Designing a minibinder for a Ceceduovirus head vertex protein

Target, the head vertex protein or possibly one domain of it: MEMKSSEIHKKITEKREALIQNALNFVYEYLLKKTNDYNVTVSIPNDIIPTEIRPALIERLVKDGYGVSWSKSNDMYSSYTRLVVVINE

Starting binder, a helical protein of 92 residues: SLEELKEEFKEANKEFRKLLKELFEEFAKGKKNSEALDIAFEALDLVEEIEKIIKSDESTEEKIKKLKKLNKELKKTIKAFKKKLRELKESN

Here is the predicted structure of the unmutated complex.
């Protein structure tokens, strides 16, 4: 199968964009499920987000007006990093 | 014991995170399921609640009581999530 460099680049870019959009939609849907007054923050295990899209995901969330931070769970019962997304108003 | 309940939580949470990664892989294939998402969100909320209890100032006895209930609920939710995820993987 013959594929030009420009087509490979385009397909890789489209795949990355789809992954970013899927992660964004997951965050938006989770935020919408939290009721307004009591749930303005979501925390998502970082390791479920593909590494290659994490900077772009954070950039887009910040651009959309959300506060974004990392929370480390460094105790004996939980050892992973969480992406914390906060509704800024 | 409290430590046994914490370990049960740790293992359940590890399994859940693995299943969440599989859900994202299905998203990349263009598959989506609102029921699987809803169950995933319920499990995420349970994980946060359990972590809050573990970190709280409550007595060991109170933590044990709450964790027994919540670990059971988390395992049930993960089982339901796994079932929906399996159905999603088999669908088009």

The site combined a target helix bearing Asn22, Phe26, Glu29, Tyr30 and Lys33, a stretch around Pro45, Asp47 and Ile48, and a loop carrying Tyr77 and Tyr80, with Arg82 nearby. The binder met it with its first two helices. Every structure and effect on binding described here was computed, and none was measured. Each variant was compared with the template, meaning the best design so far.

Variant 1. Binder Phe41 was changed to Ala and Leu44 to Phe. Both lay in helix 2 and packed against target Phe26 and Tyr30, with Phe41 also reaching Glu29 and Lys33, and Leu44 reaching Pro45. The pair was predicted to destabilize the complex greatly, and no reliable binding position emerged. Removing one ring may have left a hollow while adding the other caused crowding, but the two effects could not be separated.

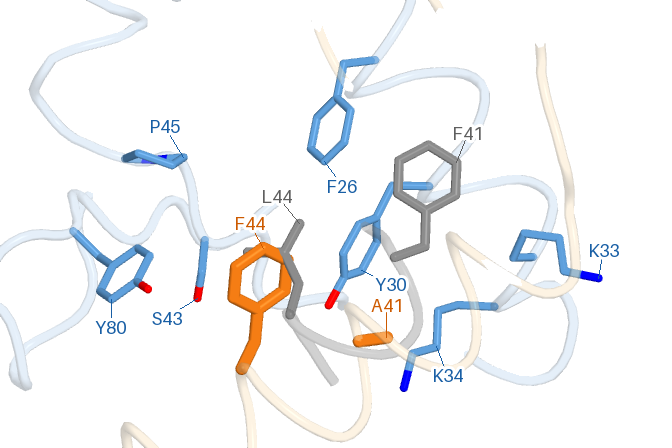
Phe41 to Ala and Leu44 to Phe near target Phe26 and Tyr30, with old side chains gray, new ones orange and target residues blue. These views use one predicted model apiece and draw its polar contacts as dashes; only those that persist from model to model count as bonds in the text.

Variant 2. The same binder residues on the Phe26 and Tyr30 patch were changed, Phe41 to Met and Leu44 to Val. A less stable complex was predicted. Met41 lay against target Tyr30, Lys33 and Lys34, while Val44 only grazed Tyr30 and Ser43. Neither reached Phe26, and a new salt bridge from binder Glu48 to target Arg82 apparently did not compensate.

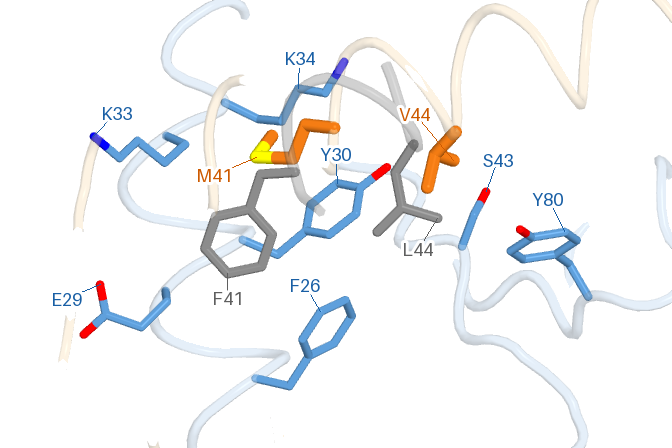
Phe41 to Met and Leu44 to Val beside target Phe26, Tyr30 and Lys33.

Variant 3. Binder Phe41, which covered target Phe26, Glu29, Tyr30 and Lys33, was changed to Met alone. Predicted stability stayed about the same, and the template was kept. Met41 again packed on Tyr30, Lys33 and Lys34, although binder Leu44 lost touch with Phe26. A long nonpolar side chain could evidently stand in for the ring, which pointed to the shorter Val44 as the likely liability in variant 2.

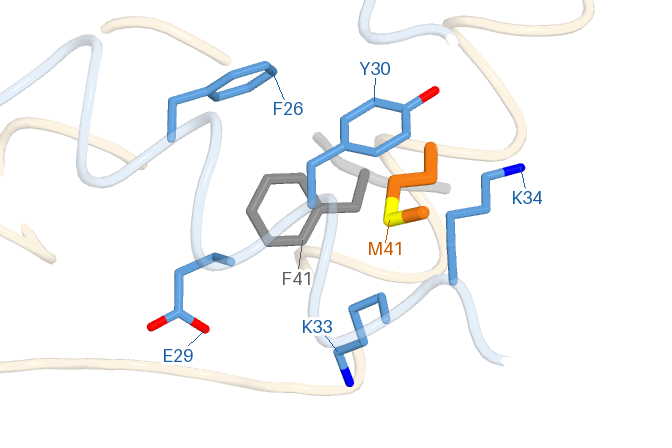
Phe41 to Met among target Phe26, Tyr30, Lys33 and Lys34.

Variant 4. The binder changes were Phe24 to Glu, Asp45 to Glu and Lys55 to Ile. Phe24, in helix 1, had rested on target Ala23, Phe26 and Ile48. In helix 2, Asp45 had bonded to Tyr30 and Lys34, and Lys55 had sat near the like-charged Arg82. Together they were predicted to destabilize the complex severely, leaving its arrangement uncertain. Burying a carboxylate among nonpolar groups at position 24 was a plausible cause, though it was not tested alone.

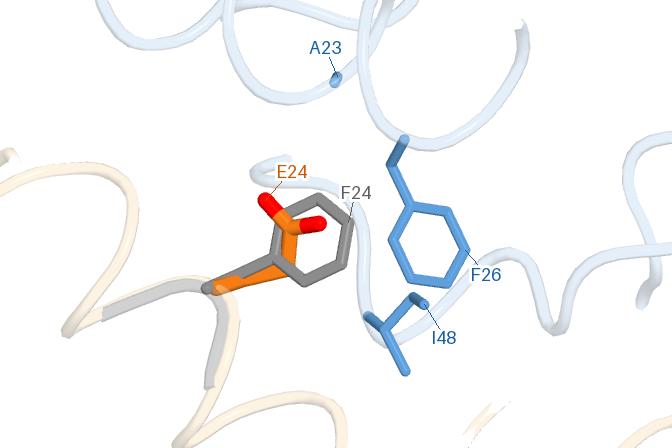
Phe24 to Glu, laid onto the template's pose, near target Ala23, Phe26 and Ile48.

Variant 5. Binder Arg17 was changed to Tyr and Glu51 to Ile. Arg17, in helix 1, had packed on target Pro45 and Tyr80 and paired with Asp47. Glu51, in helix 2, had hydrogen-bonded to Ser78 and Tyr80 and paired with Arg82. The prediction was a destabilized complex. Tyr17 kept only Pro45, and Ile51 leaned on Tyr77, so the modest packing probably failed to repay the lost polar contacts.

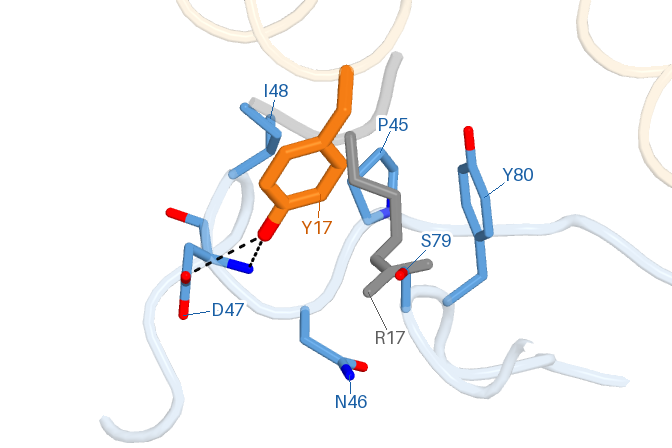
Arg17 to Tyr near target Pro45, Asp47 and Tyr80.

Variant 6. The single change was binder Phe41 to Lys, at the ring lying across target Phe26, Glu29, Tyr30 and Lys33. Predicted stability fell sharply, and the binder could not be placed with confidence. Lys is about as long as the tolerated Met, so charge was the likely problem: it would have sat on an aromatic patch, close to target Lys33 and Lys34.

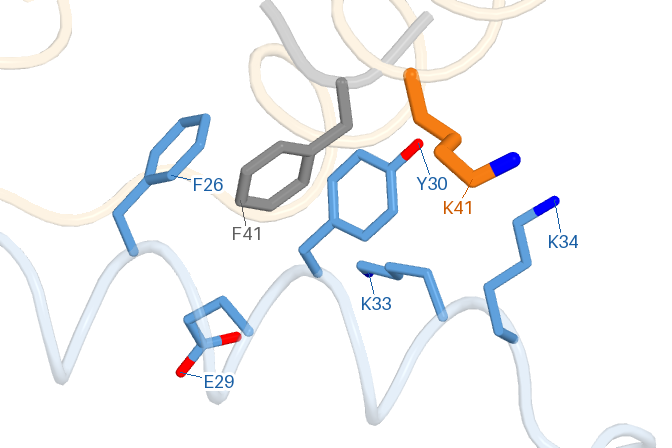
Phe41 to Lys beside target Phe26, Tyr30, Lys33 and Lys34.

Variant 7. Binder Arg17, the partner of target Asp47, was changed to Lys, and Leu44, which touched Phe26, Tyr30 and Pro45, to His. This combination was predicted to be strongly destabilizing and gave no dependable pose. Lys preserved the charge, making the polar His ring in a nonpolar spot the more natural suspect, but either change could have contributed.

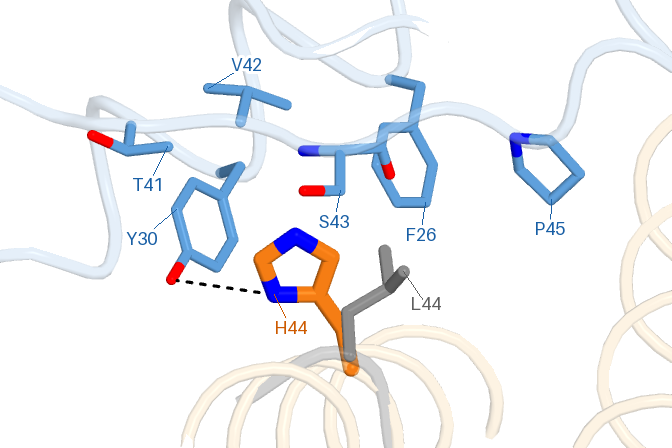
Leu44 to His near target Phe26, Tyr30 and Pro45.

Variant 8. In binder helix 1, Phe24 was changed to Met and Ala28 to Phe. Phe24 had packed on target Ala23, Phe26 and Ile48, whereas Ala28 had merely brushed Leu19 and Asn22. The complex was predicted to be about as stable as before, so the template stood. Met24 held Phe26 and Ile48 and added Asn22, while Phe28 met Ala18 and Asn22. Met seemed an adequate nonpolar substitute, although Phe28 might have masked a loss.

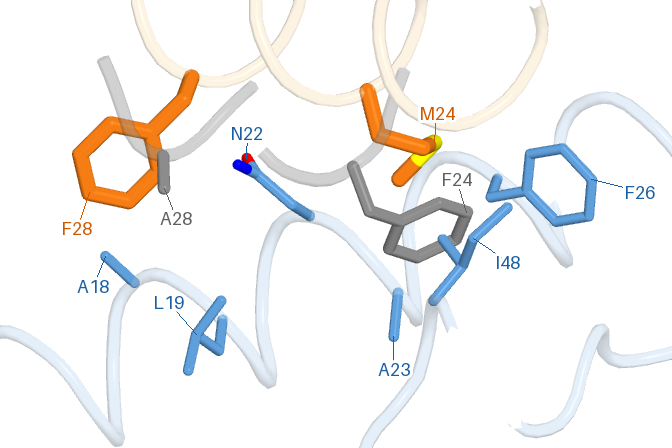
Phe24 to Met and Ala28 to Phe near target Ala18, Asn22, Phe26 and Ile48.

Variant 9. Binder Ala28, in slight contact with target Leu19 and Asn22, was changed to Glu. This was predicted to stabilize the complex, and the variant became the template. Glu28 packed against target Gln21, and binder Phe24 traded Ala23 and Ile48 for Asn25 and Glu29. A longer polar side chain may have suited this polar edge, but with no salt bridge from Glu28 the contacts explained the gain only partly.

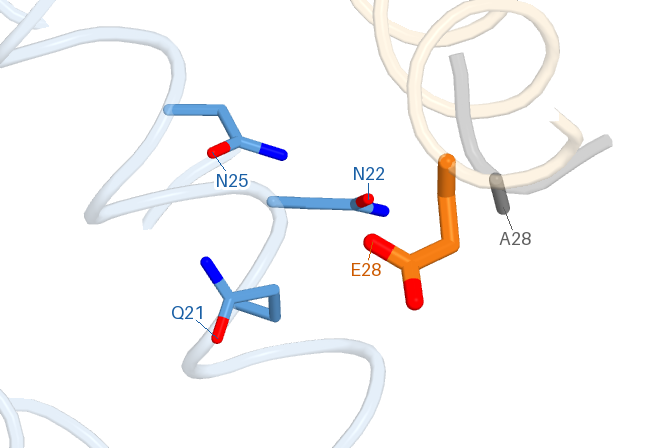
Ala28 to Glu near target Gln21, Asn22 and Asn25, with the old binder laid onto the new pose.

Variant 10. Binder Glu51, which formed a salt bridge with target Arg82, was changed to Gln. Predicted stability was essentially unaltered, and Glu51 stayed. Gln51 made only glancing contact with Tyr80 and Arg82. The bridge therefore seemed dispensable, perhaps because water competes well for charges at the rim of an interface.

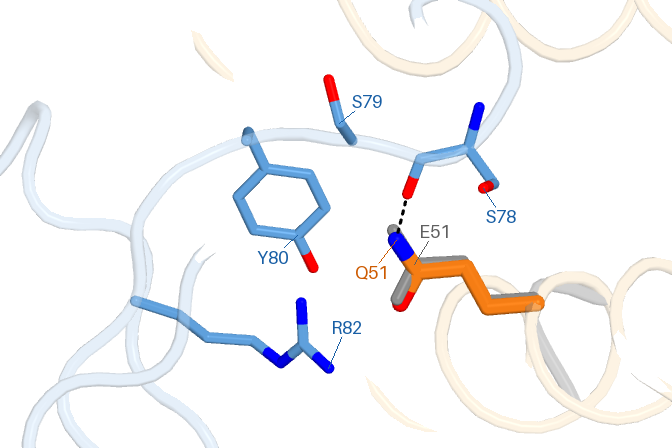
Glu51 to Gln near target Tyr80 and Arg82, with the old binder laid onto the new pose.

Variant 11. The binder changes were Phe24 to Trp, Glu25 to Leu and Phe41 to Glu. Phe24 had lain on target Asn25, Phe26 and Glu29, Glu25 had skimmed Asn22, and Phe41 had spanned Phe26, Glu29, Tyr30, Lys33 and Lys34. A large destabilization was predicted, with no trustworthy pose. A charge at position 41 was again suspect, as in variant 6, so little could be concluded about Trp24 or Leu25.

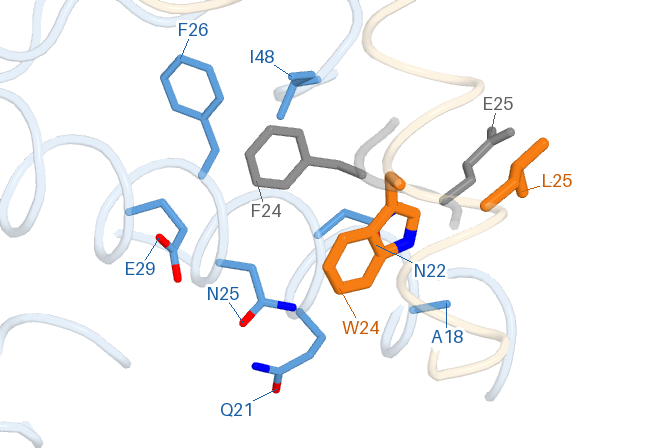
Phe24 to Trp and Glu25 to Leu, laid onto the template's pose, near target Asn22, Asn25 and Phe26.

Variant 12. Binder Arg17 was changed to Glu, Leu20 to Lys and Val47 to Thr. Arg17 had bonded to target Asp47 and Ser79, Leu20 had nestled against Phe26, Pro45 and Ile48, and Val47 had touched Tyr80. The set was predicted to destabilize the complex heavily. The binder shifted, Glu17 and Lys20 retained only Pro45, and Thr47 made no lasting contact. Repulsion from target Asp47 and a charge in Leu20's nonpolar niche were both plausible causes.

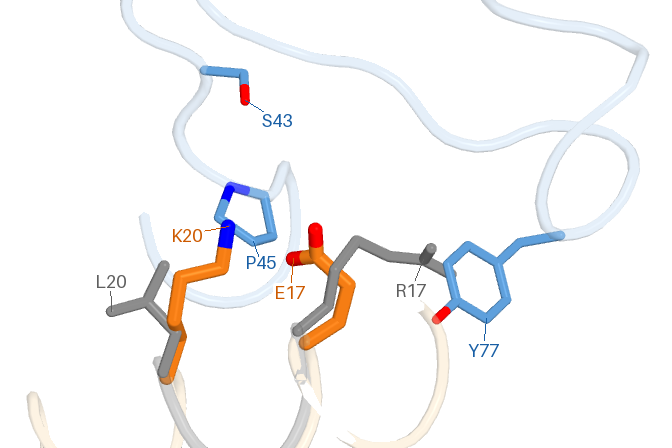
Arg17 to Glu and Leu20 to Lys near target Ser43, Pro45 and Tyr77, with the old binder laid onto the new pose.

Variant 13. Binder Phe24, resting on target Asn25, Phe26 and Glu29, was changed to Ala. Predicted stability dropped steeply. Ala24 touched only Ile48, and binder Glu28 lost its contact with target Gln21. This single change suggested that position 24 needed bulk as well as nonpolar character, since a methyl group could not cover Phe26.

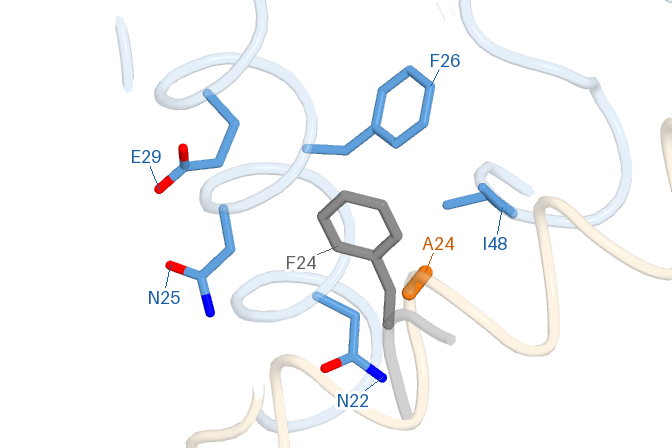
Phe24 to Ala near target Asn25, Phe26, Glu29 and Ile48.

Variant 14. The binder changes were Lys6 to Leu, Glu7 to Lys and Lys32 to Arg. The first two, early in helix 1, had no consistent target contact, while Lys32, in the loop after it, had paired with target Glu29. Together they were predicted to stabilize the complex, and all were carried into the template. In a shifted pose, Leu6 and binder Lys10 packed on target Tyr77, Lys7 brushed it, and Arg32 lightly touched Asn22 and Asn25. Better coverage of the Tyr77 ring may have helped, but no change could be credited individually.

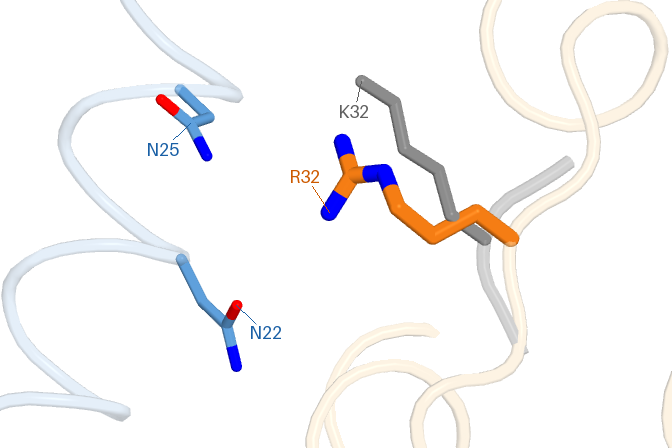
Lys32 to Arg near target Asn22 and Asn25, with the old binder laid onto the new pose.

Variant 15. Binder Lys31, a loop residue without a steady partner, was changed to Glu, and Leu37, which packed on target Phe26 from helix 2, to Asn. A more stable complex was predicted, and this became the template. Asn37 kept the Phe26 contact and added a hydrogen bond to Glu29, while Glu31 just reached Asn22. Binder Leu23 also gained Phe26, and Phe24 gained Ala23 and Ile49. An amide plausibly suited this border between aromatic and charged surface, though its effect was not separated from that of Glu31.

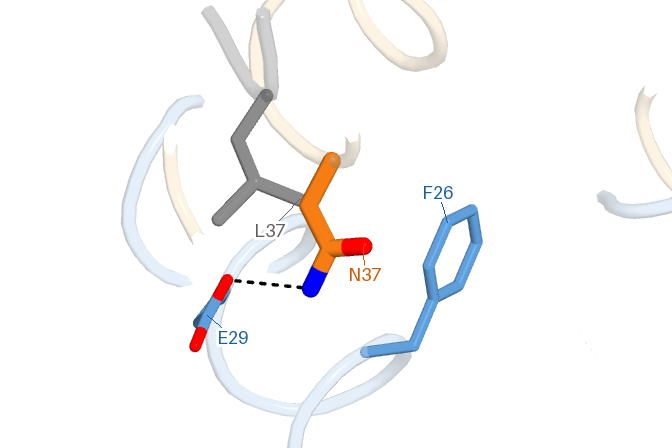
Leu37 to Asn beside target Phe26 and Glu29.

Variant 16. Binder Leu20 was changed to Arg, Ser34 to Gly and Ala40 to Ser. Leu20 had packed on target Phe26, Pro45 and Ile48, Ser34 had grazed Glu29, and Ala40 had touched Phe26. These were predicted to destabilize the complex greatly, and no convincing pose remained. Arg20 and Ser40 would both have brought polar groups against Phe26, and Gly34 might have loosened helix 2, but their shares were unknown.

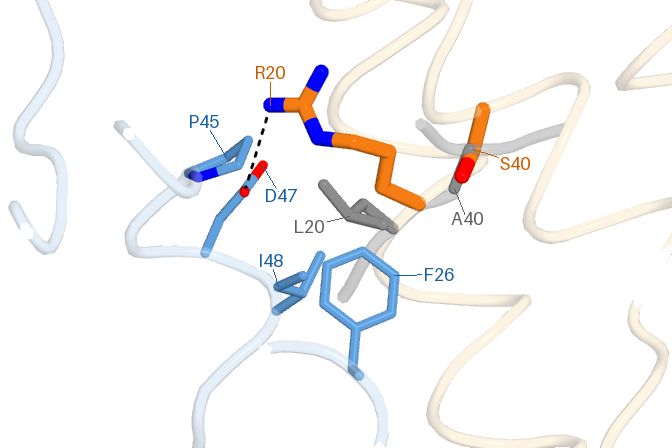
Leu20 to Arg and Ala40 to Ser near target Phe26, Pro45 and Ile48.

The best design overall was variant 15, which carried Lys6 to Leu, Glu7 to Lys, Ala28 to Glu, Lys31 to Glu, Lys32 to Arg and Leu37 to Asn. Its interface was modelled with confidence, and its complex was predicted to be far more stable than the starting one.

Final binder: SLEELLKEFKEANKEFRKLLKELFEEFEKGERNSEANDIAFEALDLVEEIEKIIKSDESTEEKIKKLKKLNKELKKTIKAFKKKLRELKESN

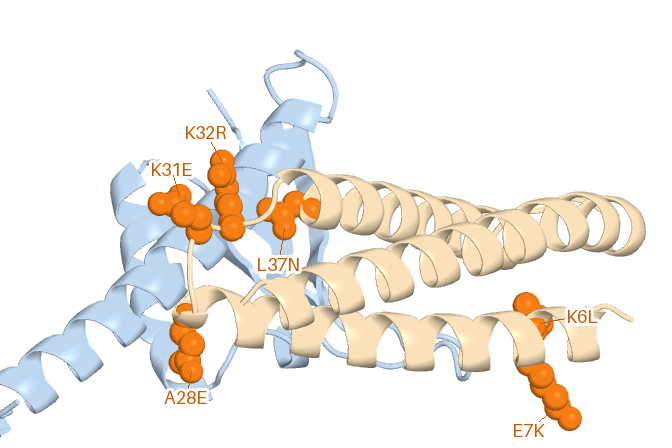
The final complex, with the target pale blue, the binder pale orange and the side chains that differ from the start as orange spheres.

The predictions favored a nonpolar core around target Phe26, Tyr30, Pro45 and Ile48, supplied chiefly by binder Leu20, Phe24, Phe41 and Leu44, with Leu23, Phe27 and Ala40 alongside. Positions 24 and 41 called for large nonpolar side chains, either Phe or, without gain, Met. Leu was the safest choice at 20 and 44 and Arg at 17, although their replacements always came with other changes.

Around that core, the favored design covered target Tyr77 with binder Leu6, Phe9 and Lys10. It met target Glu29 with Arg32 and Asn37, and target Lys33 and Lys34 with the acids Asp45 and Glu48. Glu was preferred to Ala at binder position 28, while position 51 accepted Glu or Gln. Above all, the predictions argued against shrinking the core side chains or placing charges among them.